An antibody against this bacterial KTSC domain-containing protein faces a mixed surface of strands and loops, where aromatic and aliphatic side chains lie among charged groups. It has to cover the greasy parts while giving partners to the polar groups it cuts off from water.

Target sequence: MKRRPVSSSSLASVGYDEPTSTLEIEFTSGSVYQYFDVPAEVYSDLMSASCLGRFFSRRVRGRYRYLPL

Starting antibody Fv: VH: QVQLQQSGPGLVKPSQTLSLTCGISGDSISRTNTLWNWLRQSPSRGLEWLGRTLYYYGWKNDYAVSMKSRITINPDTSRNQFSLQLNSVTPEDTAVYYCARIVVGSGKDHVDGFAVWGRGTLVTVSS VL: QSVLTQPPSASGTPGQRVTISCSGSSSNIEMTRVNWYQQVPGKPPKLLIYYNDKRPSGVSDRFSGSKSGTSASLAISGLQSEDEADYYCEAWDESLRAYVFGGGTKLTVL

A model of the two together, with the target as the first chain:
Amino acid sequence: MKRRPVSSSSLASVGYDEPTSTLEIEFTSGSVYQYFDVPAEVYSDLMSASCLGRFFSRRVRGRYRYLPL
Amino acid sequence: QVQLQQSGPGLVKPSQTLSLTCGISGDSISRTNTLWNWLRQSPSRGLEWLGRTLYYYGWKNDYAVSMKSRITINPDTSRNQFSLQLNSVTPEDTAVYYCARIVVGSGKDHVDGFAVWGRGTLVTVSS
Amino acid sequence: QSVLTQPPSASGTPGQRVTISCSGSSSNIEMTRVNWYQQVPGKPPKLLIYYNDKRPSGVSDRFSGSKSGTSASLAISGLQSEDEADYYCEAWDESLRAYVFGGGTKLTVL
């Protein structure tokens, strides 16, 4: 999945595949996770958030099934 | 019904290579969001995850750090199976070896856990 | 020295409720999901609870799971003799980049 760099202390890049509703996040640690069944609206809100790390913690972490890559 | 059929020798001499195969019926090894794993279990170490293979823009292998220098997991799409090679074995590698499948993501059987297991293969490492 | 810590044994009488704890860390249980497995002698583990508190098809509602902080718990209500088995917790550990298991709890039904 193609990811775009982001400005955040905890997230390094973010990608989204709308046909599969899959969010992919590279963390600043270098780890990559896929999150499944993520609505496009959640991706859009994440990319528009003033603090991507806080949005991730509140709206993504623990809310979606995931795969550590 | 998905079944995993393990095969391989049950006795291996120290310093040799342990080789096991896991055949898949009722599913495809190339299935997306699917992880094909090797684990082992012994009285002294309990359950240990050894590594996995998955398809994500090509085959990816992840191995437990303790095993990285000795382990290889190979998918074989033409035979719908995957293998384990563990080099330079010692008696501490004696265990019951399991293959197991995880399916993640959306879908009614996607439980993100080791839900399908082979029956296990006891491998004894002894002279 | 399993990464996740479980009591080595637990016991109860038929009809009782028994809990089995699983203690981990910020690198595993706190940030990821916990699964539980039941194993009878001579058979592979069977997935009992996934994603902290969910039951696969065919697993009795007498089994329940929970997670709080760095710890997880498996509860078995209405204990039956068939519940006598070994029980393992499992999580992903981000520091080790591995699935990690507890040492197992041998449940005896008295």

Binder residues are marked HC (heavy chain) or LC (light chain), and unmarked residues belong to the target. Numbering is sequential along each chain and follows no antibody scheme. All structures and outcomes are computational estimates, and none has been measured.

## Step 1: HC 56 and 112

HC tyrosine 56 to leucine, with HC aspartate 112 to methionine, ranks far worse than the starting baseline. The leucine still touches Leu69 but lacks the tyrosine's hydrogen bonds to Glu24, Gln34 and the Met1 backbone. The methionine settles against Arg65 and Tyr66, apparently without making up for that loss.

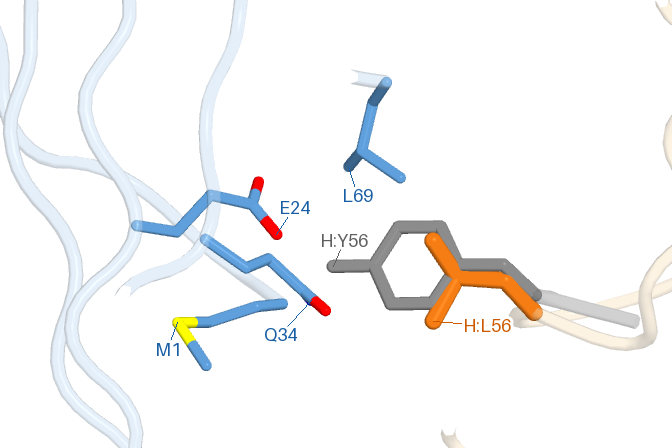
HC tyrosine 56 (gray) to leucine (orange), with target residues Met1, Glu24, Gln34 and Leu69 in blue. Dashes in these pictures mark polar contacts in a single prediction; the discussion ignores those that don't recur across predictions.

## Step 2: HC 56 and 57

Changing both HC tyrosine 56 and HC tyrosine 57 to phenylalanine is predicted to be very damaging. Both rings stay against the target, the first now beside Thr20, Thr22 and Gln34, but their hydrogen bonds disappear with the hydroxyls. Aromatic bulk alone seems insufficient here.

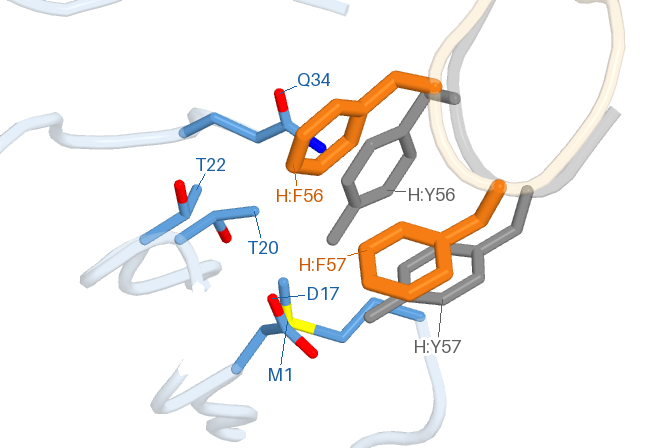
HC tyrosines 56 and 57 to phenylalanine near Met1, Thr22 and Gln34, with the old binder laid onto the new pose.

## Step 3: LC 31 and 33

LC methionine 31 to glycine and LC arginine 33 to phenylalanine together rank better and form the new baseline. The phenylalanine rests against Tyr66, replacing a backbone hydrogen bond, while the glycine makes only faint contact. HC Asp112 gains a salt bridge to Arg65. Removing a positive charge near the arginine-rich target loop may help, though neither change is tested alone.

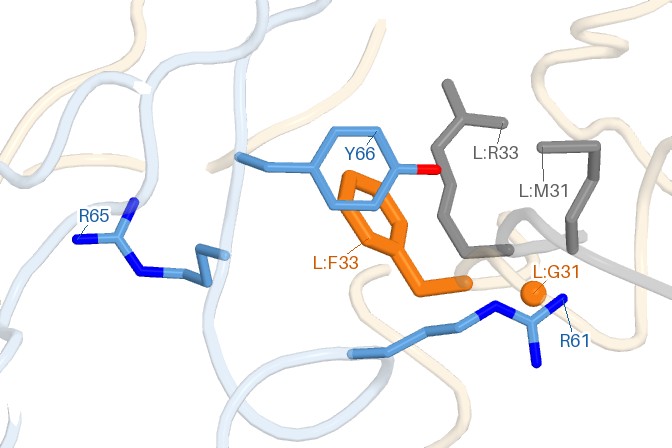
LC arginine 33 to phenylalanine and methionine 31 to glycine, with Arg61, Arg65 and Tyr66.

## Step 4: HC 56 and 112

With HC tyrosine 56 to phenylalanine and HC aspartate 112 to proline, the design is predicted to bind much more weakly than the baseline. The phenylalanine retains only the Leu69 contact, and the proline gives up the Arg65 salt bridge. Either polar loss could contribute.

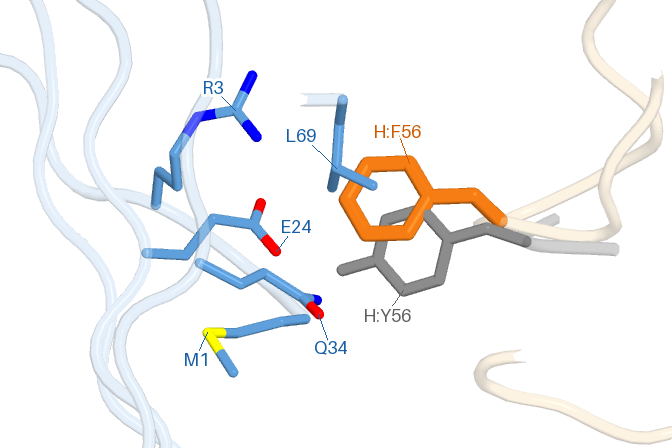
HC tyrosine 56 to phenylalanine, with Met1, Glu24, Gln34 and Leu69.

## Step 5: HC 110 and LC 94

HC histidine 110 to glutamine plus LC glutamate 94 to alanine is predicted to be tolerated, without gain, so the baseline stays. The alanine cannot hydrogen bond to Ser31 and Tyr33 as the glutamate does. Closer contact between the glutamine and Arg65, including a backbone hydrogen bond, may compensate.

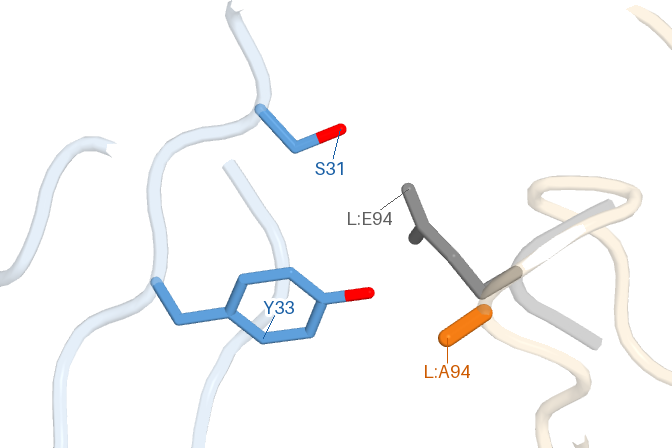
LC glutamate 94 to alanine, beside Ser31 and Tyr33.

## Step 6: HC 56 and LC 97

HC tyrosine 56 to leucine, paired with LC arginine 97 to leucine, is expected to reduce affinity sharply. The tyrosine's hydrogen bonds vanish again, as does the arginine's bond to the Leu69 backbone. LC Leu97 only grazes Ser31 and Tyr33, offering little in return.

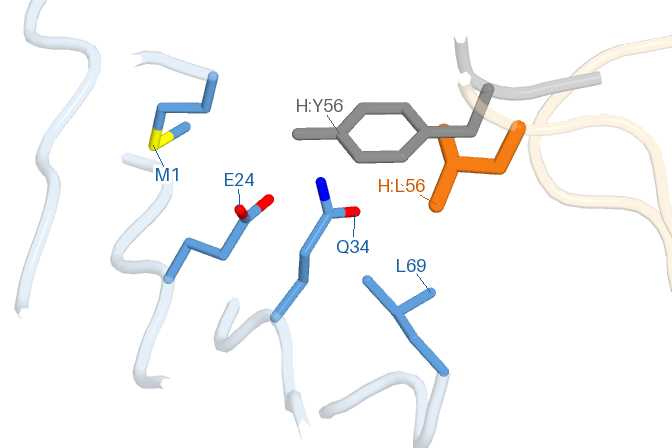
HC tyrosine 56 to leucine, with Met1, Glu24, Gln34 and Leu69.

## Step 7: HC 34 and 107

The design ranks worse with HC threonine 34 to valine and HC glycine 107 to lysine. HC position 34 has no stable target contact either way. The glycine's backbone hydrogen bonds to Asp37 and Arg65 are lost, suggesting that a side chain hinders this loop's close approach.

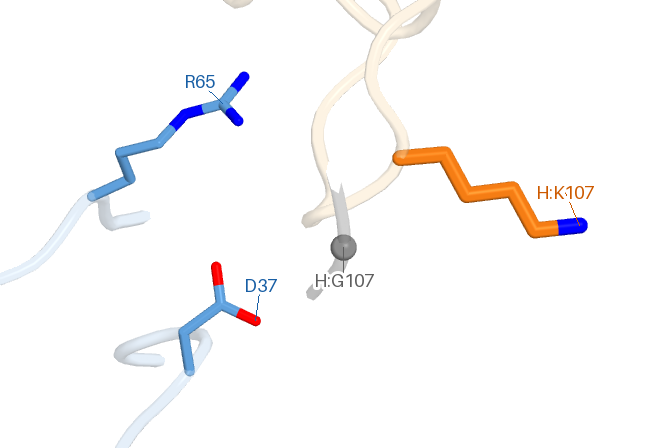
HC glycine 107 to lysine, near Asp37 and Arg65.

## Step 8: HC 54 and 112

HC leucine 54 to tryptophan and HC aspartate 112 to tryptophan rank far worse. The rings add contact, the first with Leu69 and the second with Phe36 and Tyr66. However, the Arg65 salt bridge and the bond from LC Trp92 to Tyr33 go, so bulk seems a poor substitute for these polar pairings.

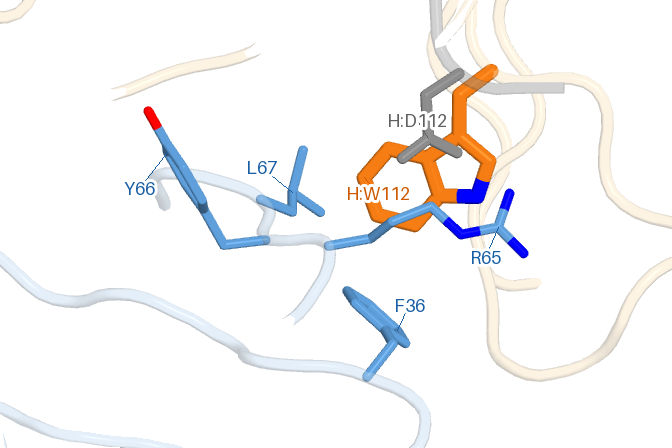
HC aspartate 112 to tryptophan, with Phe36, Arg65, Tyr66 and Leu67.

## Step 9: HC 35 and 56

Weaker binding is predicted for HC leucine 35 to serine with HC tyrosine 56 to proline. The serine loses touch with Leu67, and the proline keeps only Leu69. HC Tyr57 picks up a hydrogen bond to Glu24, which may explain why the drop is smaller than in other steps replacing HC Tyr56.

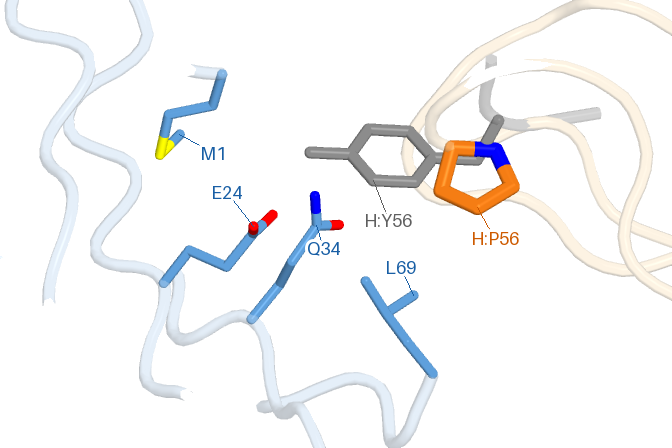
HC tyrosine 56 to proline, with Met1, Glu24, Gln34 and Leu69.

## Step 10: HC 106 and LC 33

HC serine 106 to valine and LC phenylalanine 33 to leucine are predicted to be damaging. The valine trades hydrogen bonds to the Thr20 and Asp37 backbones for nonpolar contact with Thr20 and Phe36, while the leucine still meets Tyr66. LC Glu94 also loses its bonds to Ser31 and Tyr33, making polar losses a plausible cause.

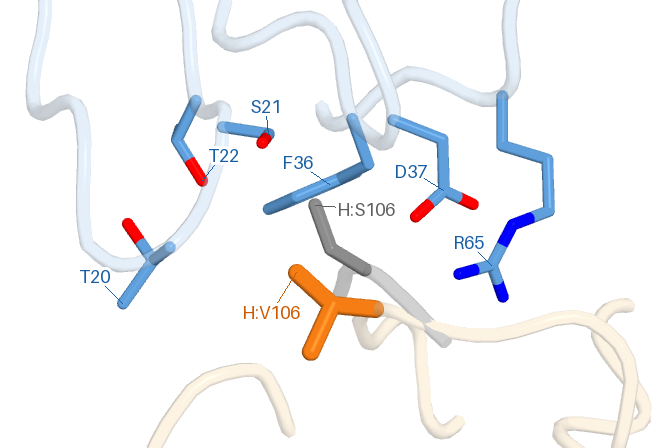
HC serine 106 to valine, near Thr20, Phe36 and Asp37.

## Step 11: HC 33 and LC 97

HC asparagine 33 to arginine with LC arginine 97 to phenylalanine is expected to enhance affinity, and both join the baseline. Where the asparagine hardly reaches Gln34, HC Arg33 hydrogen bonds to Thr22 and lies against Phe36. LC Phe97 exchanges a bond to the Leu69 backbone for contact with Tyr33 and Pro68, whose rings plausibly suit an aromatic partner.

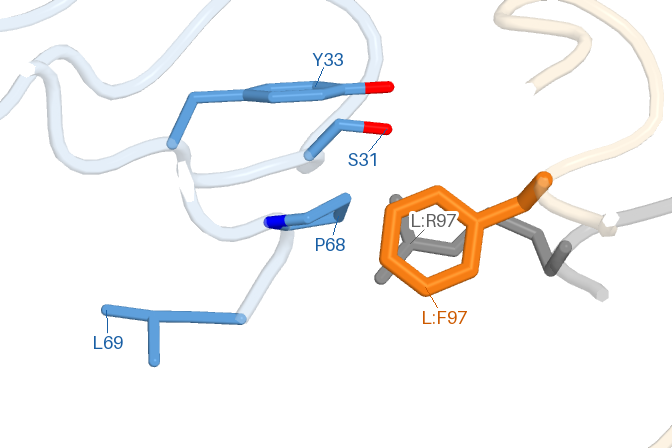
LC arginine 97 to phenylalanine, with Ser31, Tyr33, Pro68 and Leu69.

## Step 12: HC 104 and LC 31

HC valine 104 to arginine and LC glycine 31 to tyrosine rank worse than the new baseline. The arginine keeps the Phe36 and Leu67 contacts and bonds to the Tyr66 backbone, but HC Asp112 loses its salt bridge. The tyrosine leans on Arg61 in place of the glycine's backbone bond with Gly62. Either loss may outweigh the gains.

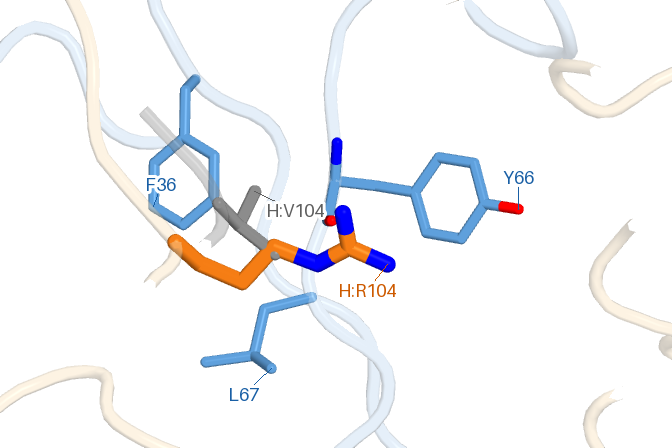
HC valine 104 to arginine, with Phe36, Tyr66 and Leu67.

## Step 13: HC 105 and LC 32

HC glycine 105 to arginine plus LC threonine 32 to leucine is expected to reduce affinity. The arginine gains a backbone bond to Arg65 and the leucine preserves the Tyr66 contact, which does not explain the decline. Losses elsewhere might, including the salt bridge between HC Asp112 and Arg65.

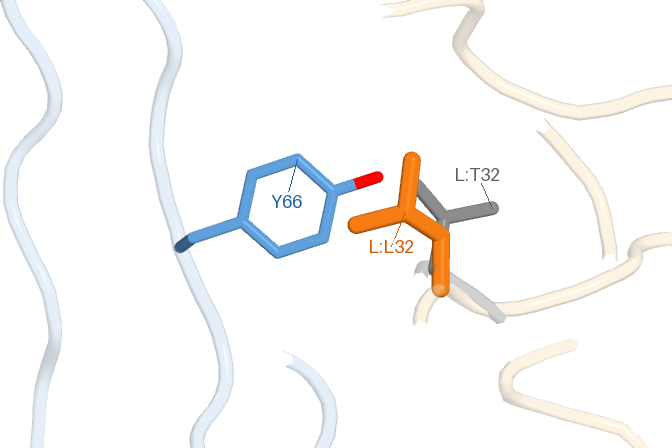
LC threonine 32 to leucine, beside Tyr66.

## Step 14: HC 35 and 57

With HC leucine 35 to valine and HC tyrosine 57 to glutamate, the design is predicted to bind more tightly and becomes the baseline. The glutamate hydrogen bonds to the backbone of Met1, a residue the tyrosine by now only brushes. The shorter valine draws back from Leu67, while HC Tyr56 regains close contact with Glu24. The gain may come from a better fit around Met1 and Glu24.

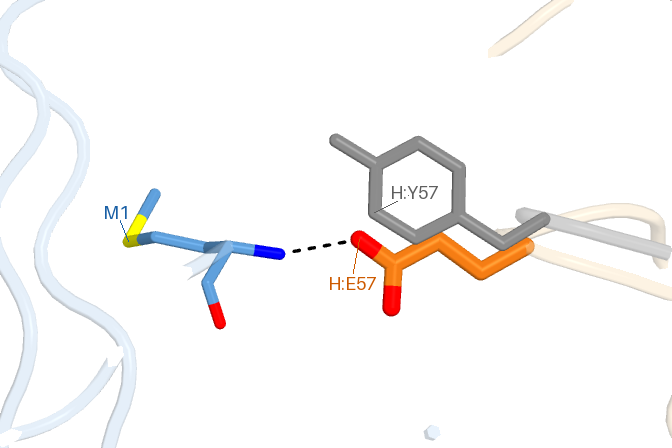
HC tyrosine 57 to glutamate, beside Met1.

## Step 15: HC 108 and LC 26

HC lysine 108 to tryptophan and LC serine 26 to aspartate rank about level with the baseline and are not kept. The tryptophan spreads over Arg63, Tyr64 and Arg65, but neighboring HC Gly107 and HC His110 lose backbone bonds, perhaps cancelling the benefit. The aspartate retains the serine's backbone bond to Arg61.

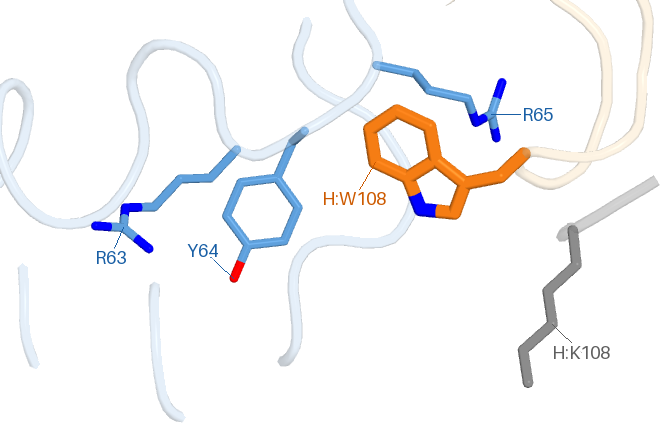
HC lysine 108 to tryptophan, with Arg63, Tyr64 and Arg65.

## Step 16: LC 31 and 33

LC glycine 31 to glutamine with LC phenylalanine 33 to aspartate is predicted to be roughly neutral, leaving the baseline in place. The aspartate gives up the ring's broad contact with Gly62, Arg63, Tyr64 and Tyr66. The glutamine bonds to Arg61 instead of Gly62 and lies against it, possibly offsetting that loss.

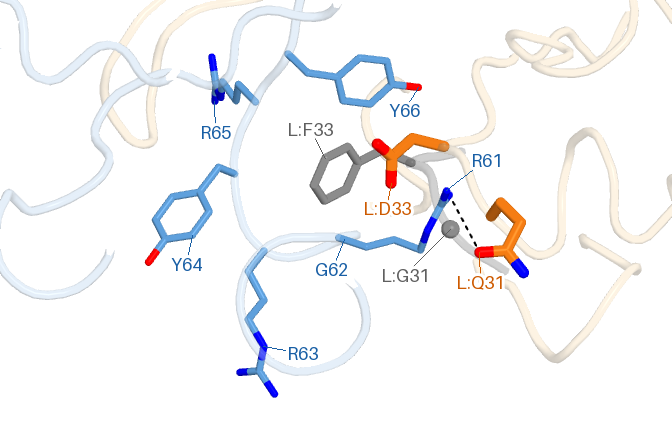
LC phenylalanine 33 to aspartate and glycine 31 to glutamine, with Arg61 through Tyr66.

## Step 17: HC 33 and LC 97

HC arginine 33 to isoleucine and LC phenylalanine 97 to arginine rank worse. The isoleucine keeps Phe36 and adds Leu67. LC Arg97 bonds to Ser31 and the Leu69 backbone but leaves Tyr33 and Pro68, and LC Trp92 no longer presses against Tyr33. This supports, without isolating, a preference for a ring at LC position 97.

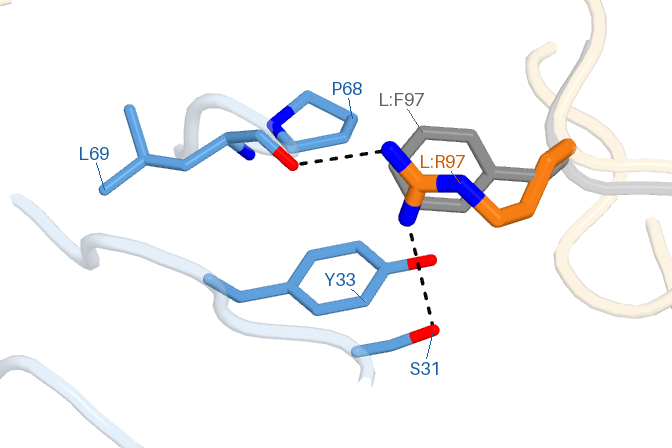
LC phenylalanine 97 to arginine, with Ser31, Tyr33, Pro68 and Leu69.

## Step 18: HC 32 and LC 94

The ranking is essentially unchanged by HC threonine 32 to glutamate and LC glutamate 94 to aspartate, and neither is kept. HC position 32 still has no lasting target contact, and the shorter aspartate preserves the salt bridge to Arg61.

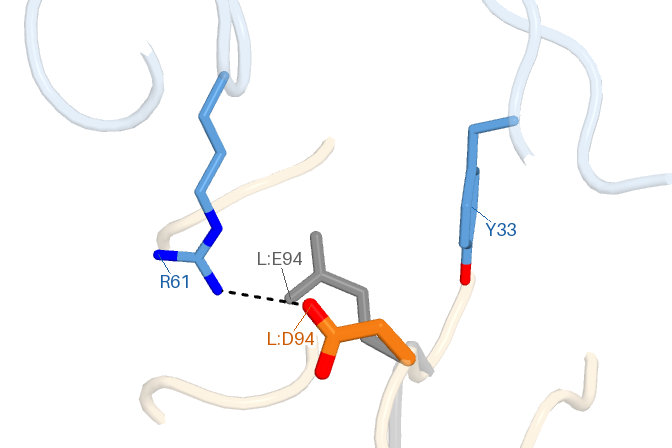
LC glutamate 94 to aspartate, near Tyr33 and Arg61.

## What the predictions favor

The best design is the baseline from step 14, which ranks far better than the start and has a confidently predicted interface. It carries HC Arg33, HC Val35, HC Glu57, LC Gly31, LC Phe33 and LC Phe97.

Final sequence: VH: QVQLQQSGPGLVKPSQTLSLTCGISGDSISRTRTVWNWLRQSPSRGLEWLGRTLYYEGWKNDYAVSMKSRITINPDTSRNQFSLQLNSVTPEDTAVYYCARIVVGSGKDHVDGFAVWGRGTLVTVSS VL: QSVLTQPPSASGTPGQRVTISCSGSSSNIEGTFVNWYQQVPGKPPKLLIYYNDKRPSGVSDRFSGSKSGTSASLAISGLQSEDEADYYCEAWDESLFAYVFGGGTKLTVL

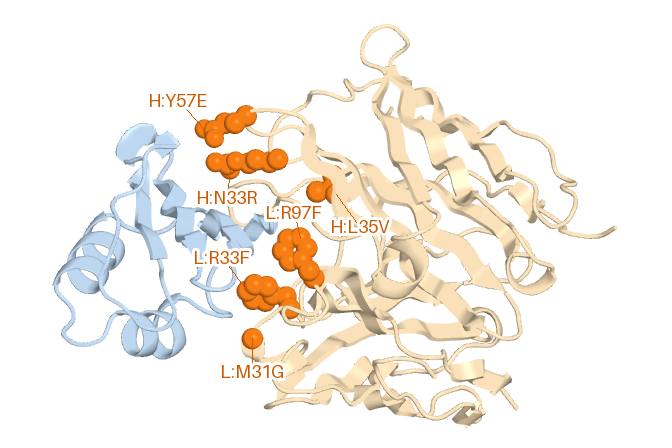
The final complex, with the target pale blue, the binder pale orange and side chains that differ from the start as orange spheres.

Because the changes come in pairs, preferences at single positions are inferences. The clearest is for HC Tyr56, which hydrogen bonds to Met1, Glu24 and Gln34: every design replacing it ranks worse. Beside it, the predictions favor a polar partner for the Met1 backbone, such as HC Glu57. Near Asp37 and Arg65, they favor keeping the small HC Gly105, HC Ser106 and HC Gly107, along with the acidic HC Asp112.

The target's rings are covered by LC Phe97 and LC Trp92 at Tyr33 and Pro68, and by HC Arg33 and HC Val104 at Phe36. LC Gly31 with LC Phe33 suits the stretch from Gly62 to Tyr66, although a polar pair does about as well. The predictions argue against adding long basic side chains to the HC loop facing Arg65, and against trading the heavy chain's hydrogen bonds for hydrophobic bulk.